Scientist: An aspartate sits among the hydrophobic side chains on one helical face of our target, an NR LBD domain-containing protein from Meloidogyne enterolobii.

The target sequence is: MHAFNDLDDIFLKGPILFEEIISSNFNIFRLLDNFSPNPIPITFDKLKSRETSTENEGKFNNRYHKYLLVDRLLCVGIAKSMPVFEKLTLSDQIAHLRQICRLFTSFTNTYLAWELGSETWTRKDFVMPALGFKNNSEYAHDEELLNWADYSFTKSVVHFKRVALTSVEFALLIAIIFTKSDAEGMSPEGKELLYNESVKYTNILLRYNQRRLGLIEGAQRLDECFRLINRSIENEYTFRSIVSHQLKYYSLGVLYYFKCPDFFNKILEKTD

The starting nanobody is: EVQLVESGGGLVQAGGSLRLSCVASGIISISGFMAWYRQPPGNERDWVATIAITETVYADSVKGRFTVSRDNAKNTLYLQMNSLEPEDTATYYCWDLFRDIWGQGTLVTVSS

This is the structural model for those sequences.
């Protein structure tokens, strides 16, 4: 069994399977200082680097793959911290994670953009996928690609601005996402365990909103919260269209250069 | 495949009653969290009720007139609509919050 002691081990030693990460003692939350860029003052040189990065966006690169890997590792870490997850068989854990990793990515990136006050998906290193596609001369005339990018990375944020989730609502919706019980390939027993847990979190969310807003408006708020999950599912489907389109522009050599492992490719596959 | 199928709509006189059904098909049961919505002609979908495990919450416009019930043996959610008014004219939909599936809708027309 391969030991994963830090992010460089995971990133440099690929390919990495869900089974290996799940079975290891790896805990991304013990690496928070090394993993998430802390806020630092923006300097003139960093502003120029941001402009260069934006100019080069519109296709996947190692920096984007690294952020995607981070999201996957966060997803595994959160799942392993939930009591219901350890009750699942390894096979059910893998099937479950394949479904929820992409939904988690879509939901959290959209929330983060709204929380940061951005109108579009924005990473801390200022990567803005929608802007990168728009500014890339190879894609400037591709209306279909630009529409997908706008839908996935920009229009999604509008819904989060409208709803304006509290941090408690966000946390409970994450728990609900992590207890979705409809993953293809899960056993009936695994689906039942996840369903029962999801009901508990949903009831807590309902009560939290009813206490704040009253019985009627709290129930309507619950429906609005679930619509954000649904929008994030649609977002993920559109993202797959972007990826499929982008594969037409990459040679096999470029695809092999990305050592972001089967882990990335499995999320992009039809396993969901 | 999972589907929700509404039925029981029709034409009714003001003051009358109808009972709508929402049946889940496929290998699933009705989830613990469901909702009823309605779409008046030419308008957006309006919230009617949210059904939770231990309670149902109704919109003010239908409270006291509409009642939700379940029959788990038949995998069916019901909407009993009494004292119908012309303003209740709409296509009625059920929604499974967990699975994000909507039925096709059933039309209710209330004539004066």
């Amino acid at each position: 069994m391969h030991a994963f002691n830090d992010l460089d081990d995971i990133f440099l030693k690929g390919p990495i399977l869900f089974e290996e990460i799940i079975s290891s003692n790896f805990n991304i939350f013990r690496l928070l200082d090394n993993f998430s860029p802390n806020p630092i003052p923006i300097t003139f040189d960093k502003l120029k680097s941001r402009e260069t990065s934006t100019e080069n966006e519109g296709k996947f690169n190692n920096r984007y793959h690294k952020y995607l890997l981070v999201d996957r590792l966060l997803c595994v870490g959160i799942a392993k911290s939930m009591p219901v997850f350890e009750k699942l068989t390894l096979s059910d854990q893998i099937a479950h994670l394949r479904q929820i990793c992409r939904l988690f990515t879509s939901f959290t990136n959209t929330y983060l953009a709204w929380e940061l006050g951005s109108e579009t998906w924005t990473r801390k290193d200022f990567v803005m996928p929608a802007l990168g596609f728009k500014n890339n001369s190879e894609y400037a005339h591709d209306e279909e690609l630009l529409n997908w990018a706008d839908y996935s990375f920009t229009k999604s944020v509008v819904h989060f601005k409208r709803v304006a989730l509290t941090s408690v609502e966000f946390a409970l919706l994450i728990a609900i996402i992590f207890t979705k019980s409809d993953a293809e390939g899960m056993s009936p027993e695994g689906k039942e365990l996840l369903y029962n847990e999801s009901v508990k979190y949903t009831n807590i969310l309902l009560r939290y909103n009813q206490r704040r807003l009253g019985l009627i408006e709290g129930a309507q708020r619950l429906d609005e919260c679930f619509r954000l999950i649904n929008r994030s599912i649609e977002n993920e489907y559109t993202f797959r269209s972007i990826v499929s389109h982008q594969l037409k522009y990459y040679s096999l050599g470029v695809l092999y250069y990305f050592k972001c492992p089967d882990f990335f490719n499995k999320i992009l596959e039809k396993t969901d | 495949e999972v589907q929700l199928v509404e039925s029981g709509g029709g034409l009714v006189q003001a003051g009358g009653s109808l009972r709508l059904s929402c049946v889940a098909s496929g290998i699933i049961s009705i989830s613990g969290f469901m909702a009823w919505y309605r779409q008046p002609p030419g308008n957006e979908r309006d919230w009617v009720a949210t059904i939770a495990i231990t309670e149902t919450v109704y919109a003010d416009s239908v409270k006291g007139r509409f009642t939700v019930s379940r029959d788990n043996a038949k995998n069916t959610l019901y909407l009993q609509m009494n004292s119908l008014e012309p303003e209740d004219t709409a296509t009625y939909y059920c929604w499974d919050l967990f699975r994000d599936i909507w039925g096709q809708g059933t039309l209710v027309t209330v004539s004066s």

Colleague: Every structure and effect we discuss is computed, not measured. That aspartate is the target's Asp223. Numbering runs sequentially along each chain, so residues up to 112 here are the nanobody's and higher ones the target's.

Scientist: Take leucine in place of Phe33, aspartate in place of Leu97 and asparagine in place of Asp100. Phe33, in CDR1, rests against Val199, Thr202, Asn203 and Leu222. In CDR3, Leu97 touches Leu222 and Phe226, and Asp100 hydrogen-bonds to Asn230. Does this mutant hold on as well as before?

Colleague: No, its predicted hold is far weaker, with no reliable placement on the target. A charge beside Leu222 and Phe226 may be costly, but the three changes can't be separated.

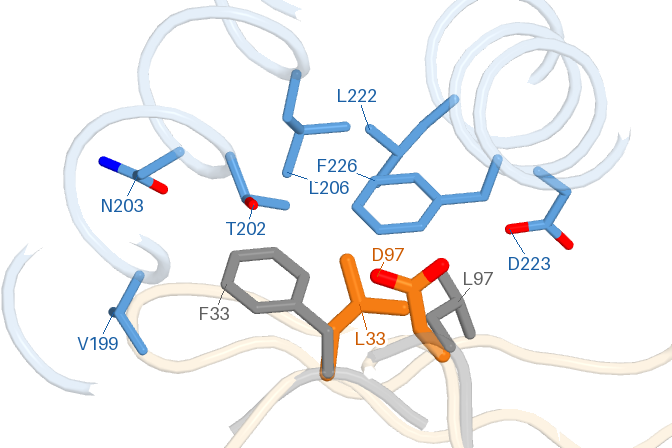
Leucine in place of Phe33 and aspartate in place of Leu97, overlaid on the earlier pose near Leu222 and Phe226, with old side chains gray, new ones orange and target residues blue. The close-ups each come from a single predicted structure, whose polar contacts are dashed; some don't hold up in repeat predictions, and the text doesn't count them.

Scientist: Is lysine in place of Phe33, against Val199 and Leu222, an improvement or a regression?

Colleague: A large predicted regression, with no dependable pose. A flexible, charged chain probably substitutes poorly for a ring covering nonpolar surface.

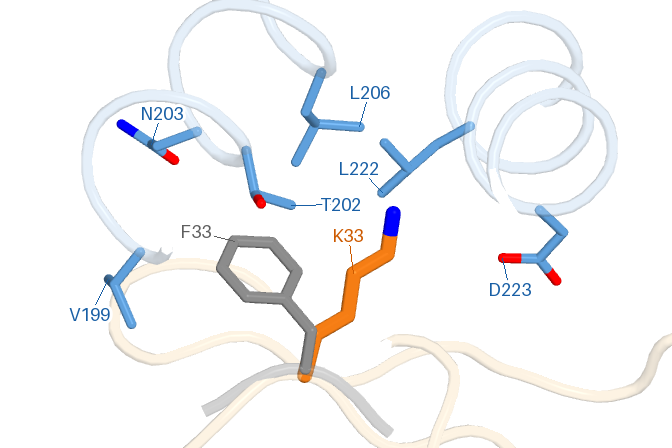
Lysine in place of Phe33, overlaid on the earlier pose near Val199, Thr202 and Leu222.

Scientist: Glu55, in CDR2, forms a salt bridge with Arg207 and a hydrogen bond with Gln210. With leucine in its place, is the binder stronger or weaker?

Colleague: Much weaker in the prediction, and its position is uncertain. Leucine can make neither polar interaction, which may explain it.

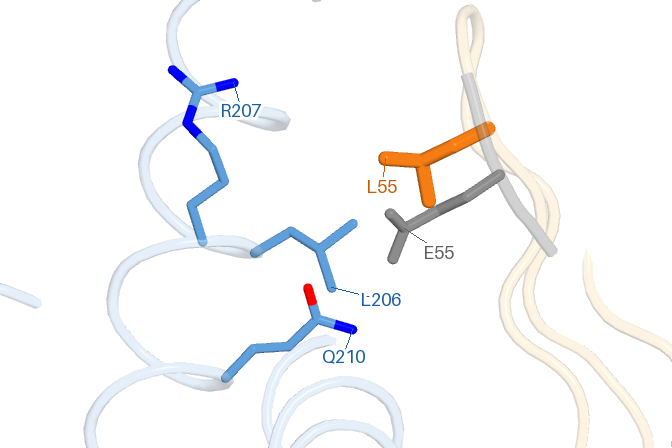
Leucine in place of Glu55, with Leu206, Arg207 and Gln210.

Scientist: How would you characterise tyrosine in place of Phe98, the CDR3 residue nestled against Tyr195, Val199, Thr202 and Phe226?

Colleague: Predicted binding is severely impaired, and no clear pose emerges. Only a hydroxyl is added, so the pocket may lack room or a polar partner for it.

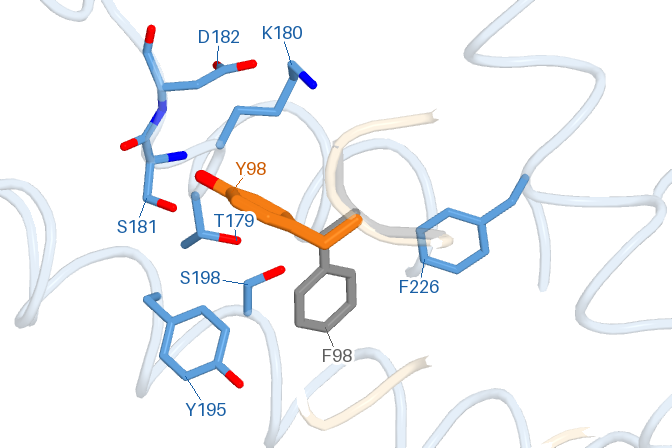
Tyrosine in place of Phe98, overlaid on the earlier pose near Lys180, Tyr195 and Phe226.

Scientist: Thr56, in CDR2, has no lasting contact with the target. Can a mutant with glycine in its place out-bind the working design?

Colleague: No, it is predicted to fall far short, without a settled pose. Contacts don't explain this; glycine may loosen the loop.

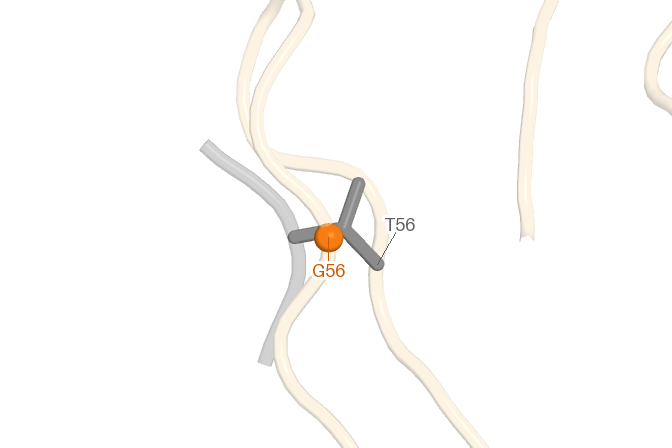
Glycine in place of Thr56, overlaid on the earlier pose, with no target residue near enough to draw.

Scientist: Would tyrosine in place of Phe33, arginine in place of Leu97 and serine in place of Phe98 disrupt binding? The originals together cover Val199, Leu222 and Phe226.

Colleague: Yes, modelled binding is badly disrupted and the pose is unresolved. Making all three more polar probably spoils the hydrophobic contact, though no single change can be blamed.

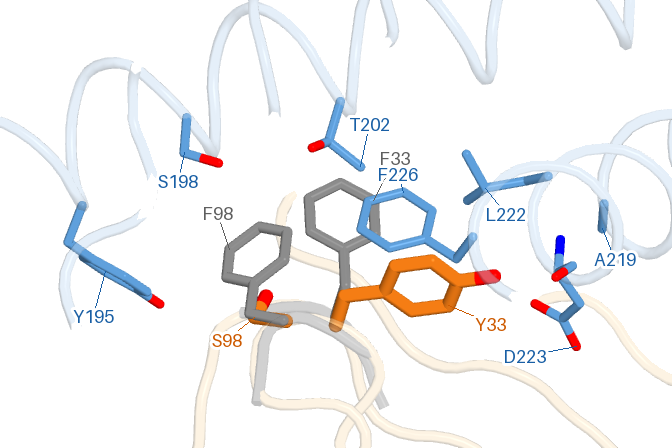
Serine in place of Phe98 and tyrosine in place of Phe33, overlaid on the earlier pose near Tyr195, Leu222 and Phe226.

Scientist: Ile53, in CDR2, leans on Val199. With tyrosine in its place, does the nanobody hold on as well?

Colleague: No, it is expected to hold far less well, and it finds no convincing position. The ring may be too bulky there.

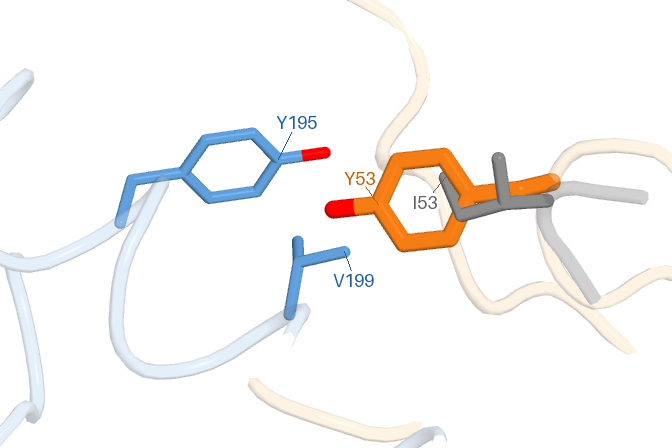
Tyrosine in place of Ile53, overlaid on the earlier pose near Tyr195 and Val199.

Scientist: Thr50, also in CDR2, hydrogen-bonds to Asp223. Is asparagine in its place an improvement or a regression?

Colleague: A steep predicted regression, with no trustworthy pose. Asparagine can donate hydrogen bonds too, so threonine's compact shape probably matters.

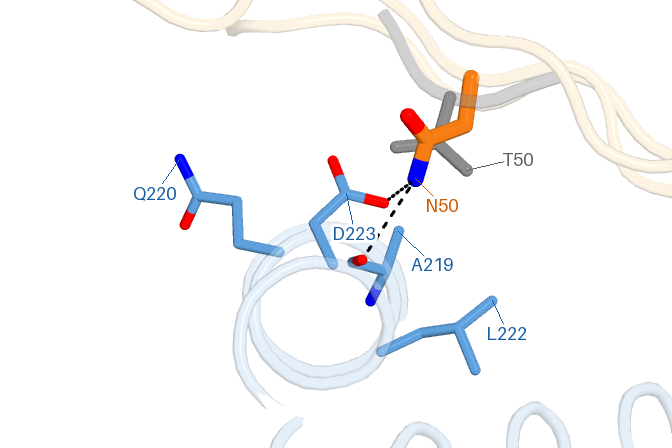
Asparagine in place of Thr50, with Ala219, Gln220 and Asp223.

Scientist: Now combine leucine in place of Phe33, tyrosine in place of Ile53 and tyrosine in place of Asp100. The first two originals touch Val199, the third Asn230. Stronger or weaker?

Colleague: Far weaker, as modelled, with the placement in doubt. Tyr53 fares badly alone and could be enough, so this says little about the other two.

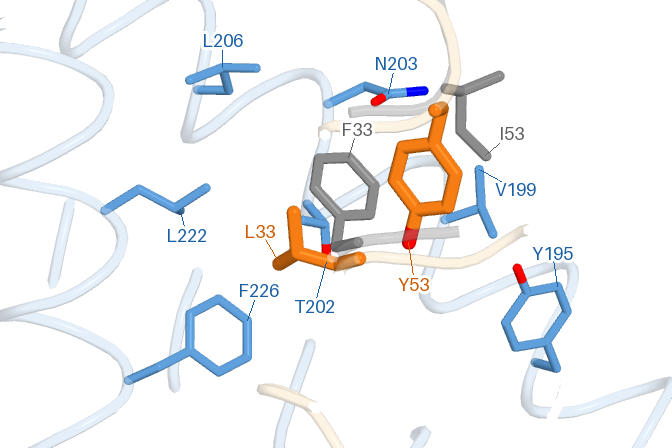
Leucine in place of Phe33 and tyrosine in place of Ile53, with Tyr195, Val199 and Leu222.

Scientist: Characterise serine in place of Tyr58, threonine in place of Leu97 and tryptophan in place of Phe98. Tyr58, in CDR2, grazes Ile216, while the other two flank Phe226.

Colleague: Heavily impaired predicted binding, with no firm pose. Tryptophan may crowd the pocket and threonine cover less surface, but neither is isolated.

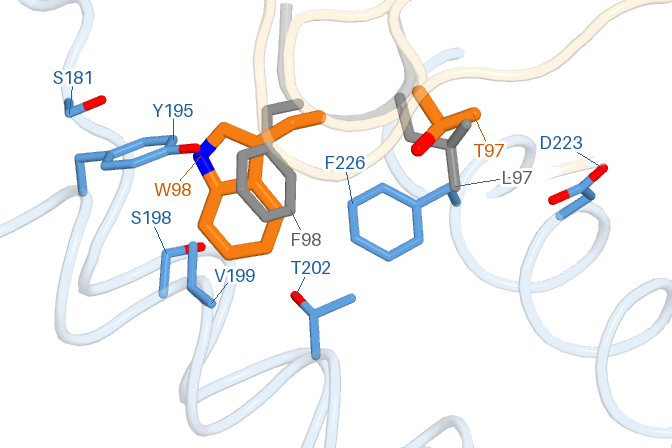
Tryptophan in place of Phe98 and threonine in place of Leu97, overlaid on the earlier pose near Tyr195, Asp223 and Phe226.

Scientist: Can leucine in place of Phe98, between Tyr195 and Phe226, out-bind the working design?

Colleague: Yes, by a wide predicted margin, and this becomes the working design. Leu98 keeps the ring's partners and adds Ser198. The neighboring Arg99 now meets Tyr195, although framework Tyr37 loses its hydrogen bond to Arg227. Given the tyrosine result, the pocket seems to prefer a smaller, nonpolar side chain.

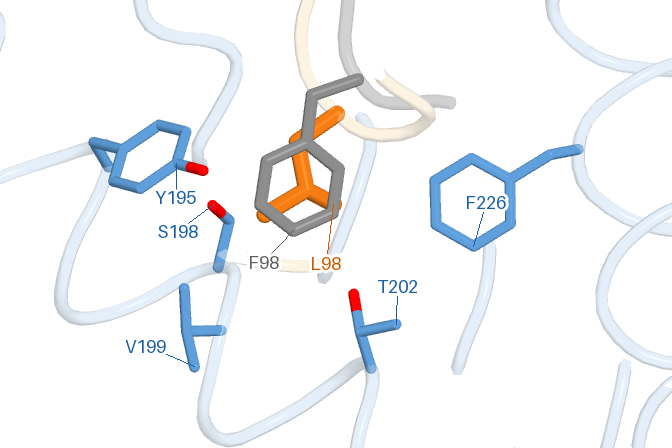
Leucine in place of Phe98, with Tyr195, Ser198, Val199, Thr202 and Phe226.

Scientist: Val57, in CDR2, sits against Ile216 and Ala219. Would tyrosine in its place disrupt binding?

Colleague: No, it enhances predicted binding, and joins Leu98 in the working design. Tyr57 keeps both contacts, reaches Leu215 and hydrogen-bonds to Gln210, so it likely suits a nonpolar patch with a polar rim. Thr50 and Leu97 also settle against Asp223. Ile53 leaves Val199, and Glu55 loses its links to Arg207 and Gln210, so that salt bridge is apparently dispensable here.

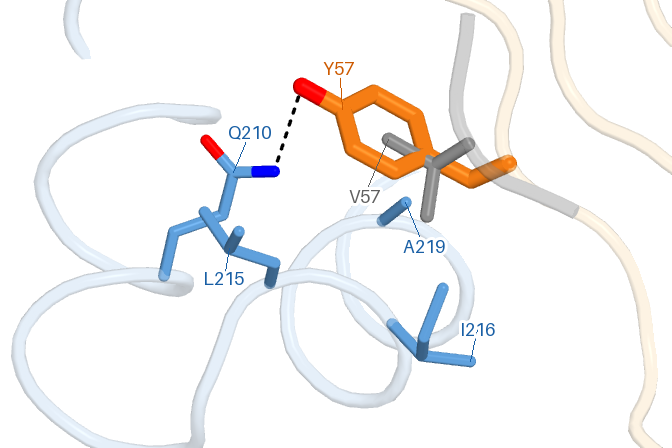
Tyrosine in place of Val57, with Gln210, Leu215, Ile216 and Ala219.

Scientist: Thr50 now both presses against Asp223 and hydrogen-bonds to it. With tyrosine in its place, is the hold as good?

Colleague: No, the predicted hold is much poorer. Tyr50 lies against Ala219 instead, while framework Trp47 loses its hydrogen bond to Asp223 and Trp95, in CDR3, leaves Phe226. As with asparagine, a larger side chain seems to upset the fit around the aspartate.

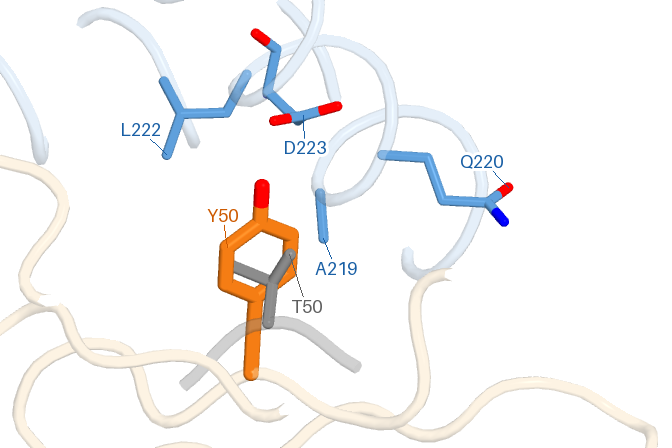
Tyrosine in place of Thr50, with Ala219, Gln220 and Asp223.

Scientist: Is tryptophan in place of Tyr58, which only brushes Ile216, an improvement or a regression?

Colleague: Neither; it is predicted to perform on par, so Tyr58 stays. Tryptophan also just skims Ile216, probably too far out for a bigger ring to help.

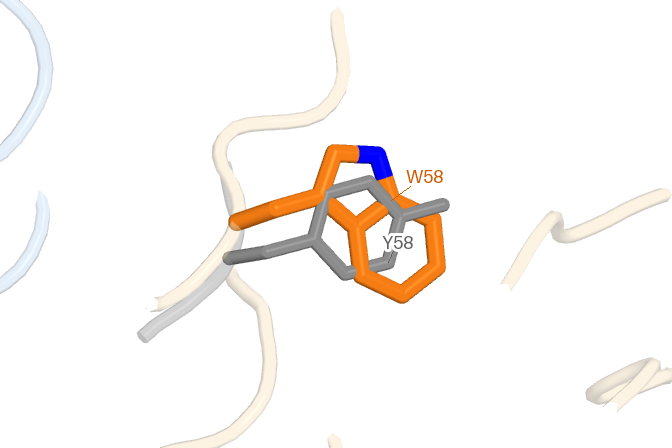
Tryptophan in place of Tyr58, with no target residue near enough to draw.

Scientist: Consider leucine in place of Ile28, lysine in place of Gly32 and serine in place of Asp100. In CDR1, Ile28 has no regular partner and Gly32's backbone hydrogen-bonds to Tyr195. Asp100 bonds to Asn230 and touches Ile233. Stronger or weaker?

Colleague: Stronger in the prediction, and all three enter the working design. Leu28 remains without a partner. Lys32 keeps the backbone bond and lies against Val199. Ser100 trades the aspartate's contacts for a hydrogen bond to Lys180, in a target loop that Leu98's backbone now bonds to as well. Ile53 also meets Asn203. The added anchoring may help, but the credit belongs to the set.

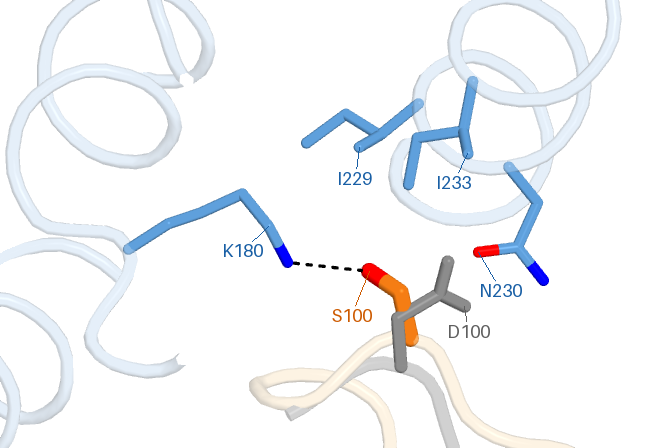
Serine in place of Asp100, with Lys180, Asn230 and Ile233.

Scientist: How would you characterise leucine in place of Ser31, the CDR1 residue resting on Tyr195?

Colleague: Predicted binding is essentially unchanged, so Ser31 stays. Leucine hardly reaches Tyr195, and small gains and losses elsewhere seem to cancel.

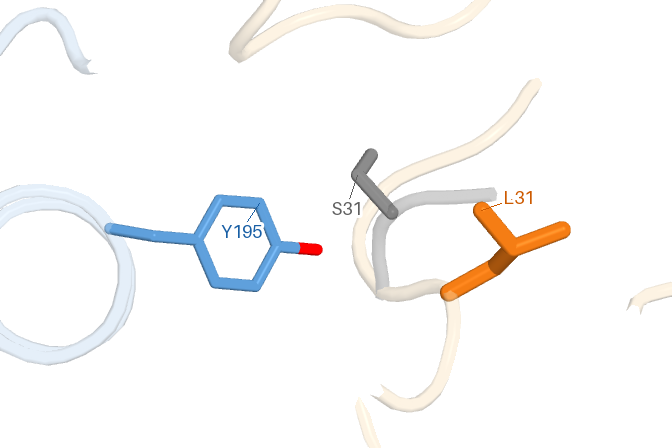
Leucine in place of Ser31, with Tyr195.

Scientist: Which design comes out best overall?

Colleague: The one carrying Leu28, Lys32, Tyr57, Leu98 and Ser100. Its modelled interface is confident, and its predicted binding far exceeds the starting design's.

Its sequence is: EVQLVESGGGLVQAGGSLRLSCVASGILSISKFMAWYRQPPGNERDWVATIAITETYYADSVKGRFTVSRDNAKNTLYLQMNSLEPEDTATYYCWDLLRSIWGQGTLVTVSS

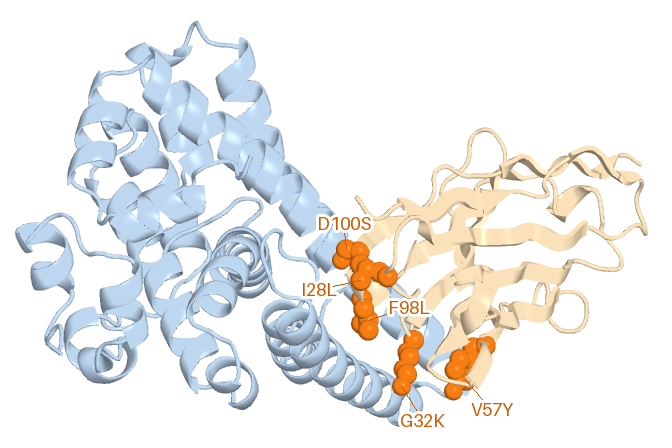
The whole final complex, with the target pale blue, the nanobody pale orange and side chains that differ from the start as orange spheres.

Scientist: So what does this target want from a binder?

Colleague: The predictions favor nonpolar cover for the target's Val199, Thr202, Leu222 and Phe226, shared among Phe33, Trp95, Leu97 and Leu98, with leucine preferred to phenylalanine at 98. They favor a compact Thr50 hydrogen-bonding to Asp223 alongside Tyr37 and Trp47, and a tyrosine at 57 spanning Leu215, Ile216 and Ala219 while bonding to Gln210. Lys32 and Ser100 fit at the edges, though only as part of a combination, and the larger residues tried at 31 and 58 add nothing. The changes they argue against are lysine at 33, asparagine or tyrosine at 50, tyrosine at 53 or 98, leucine at 55 and glycine at 56.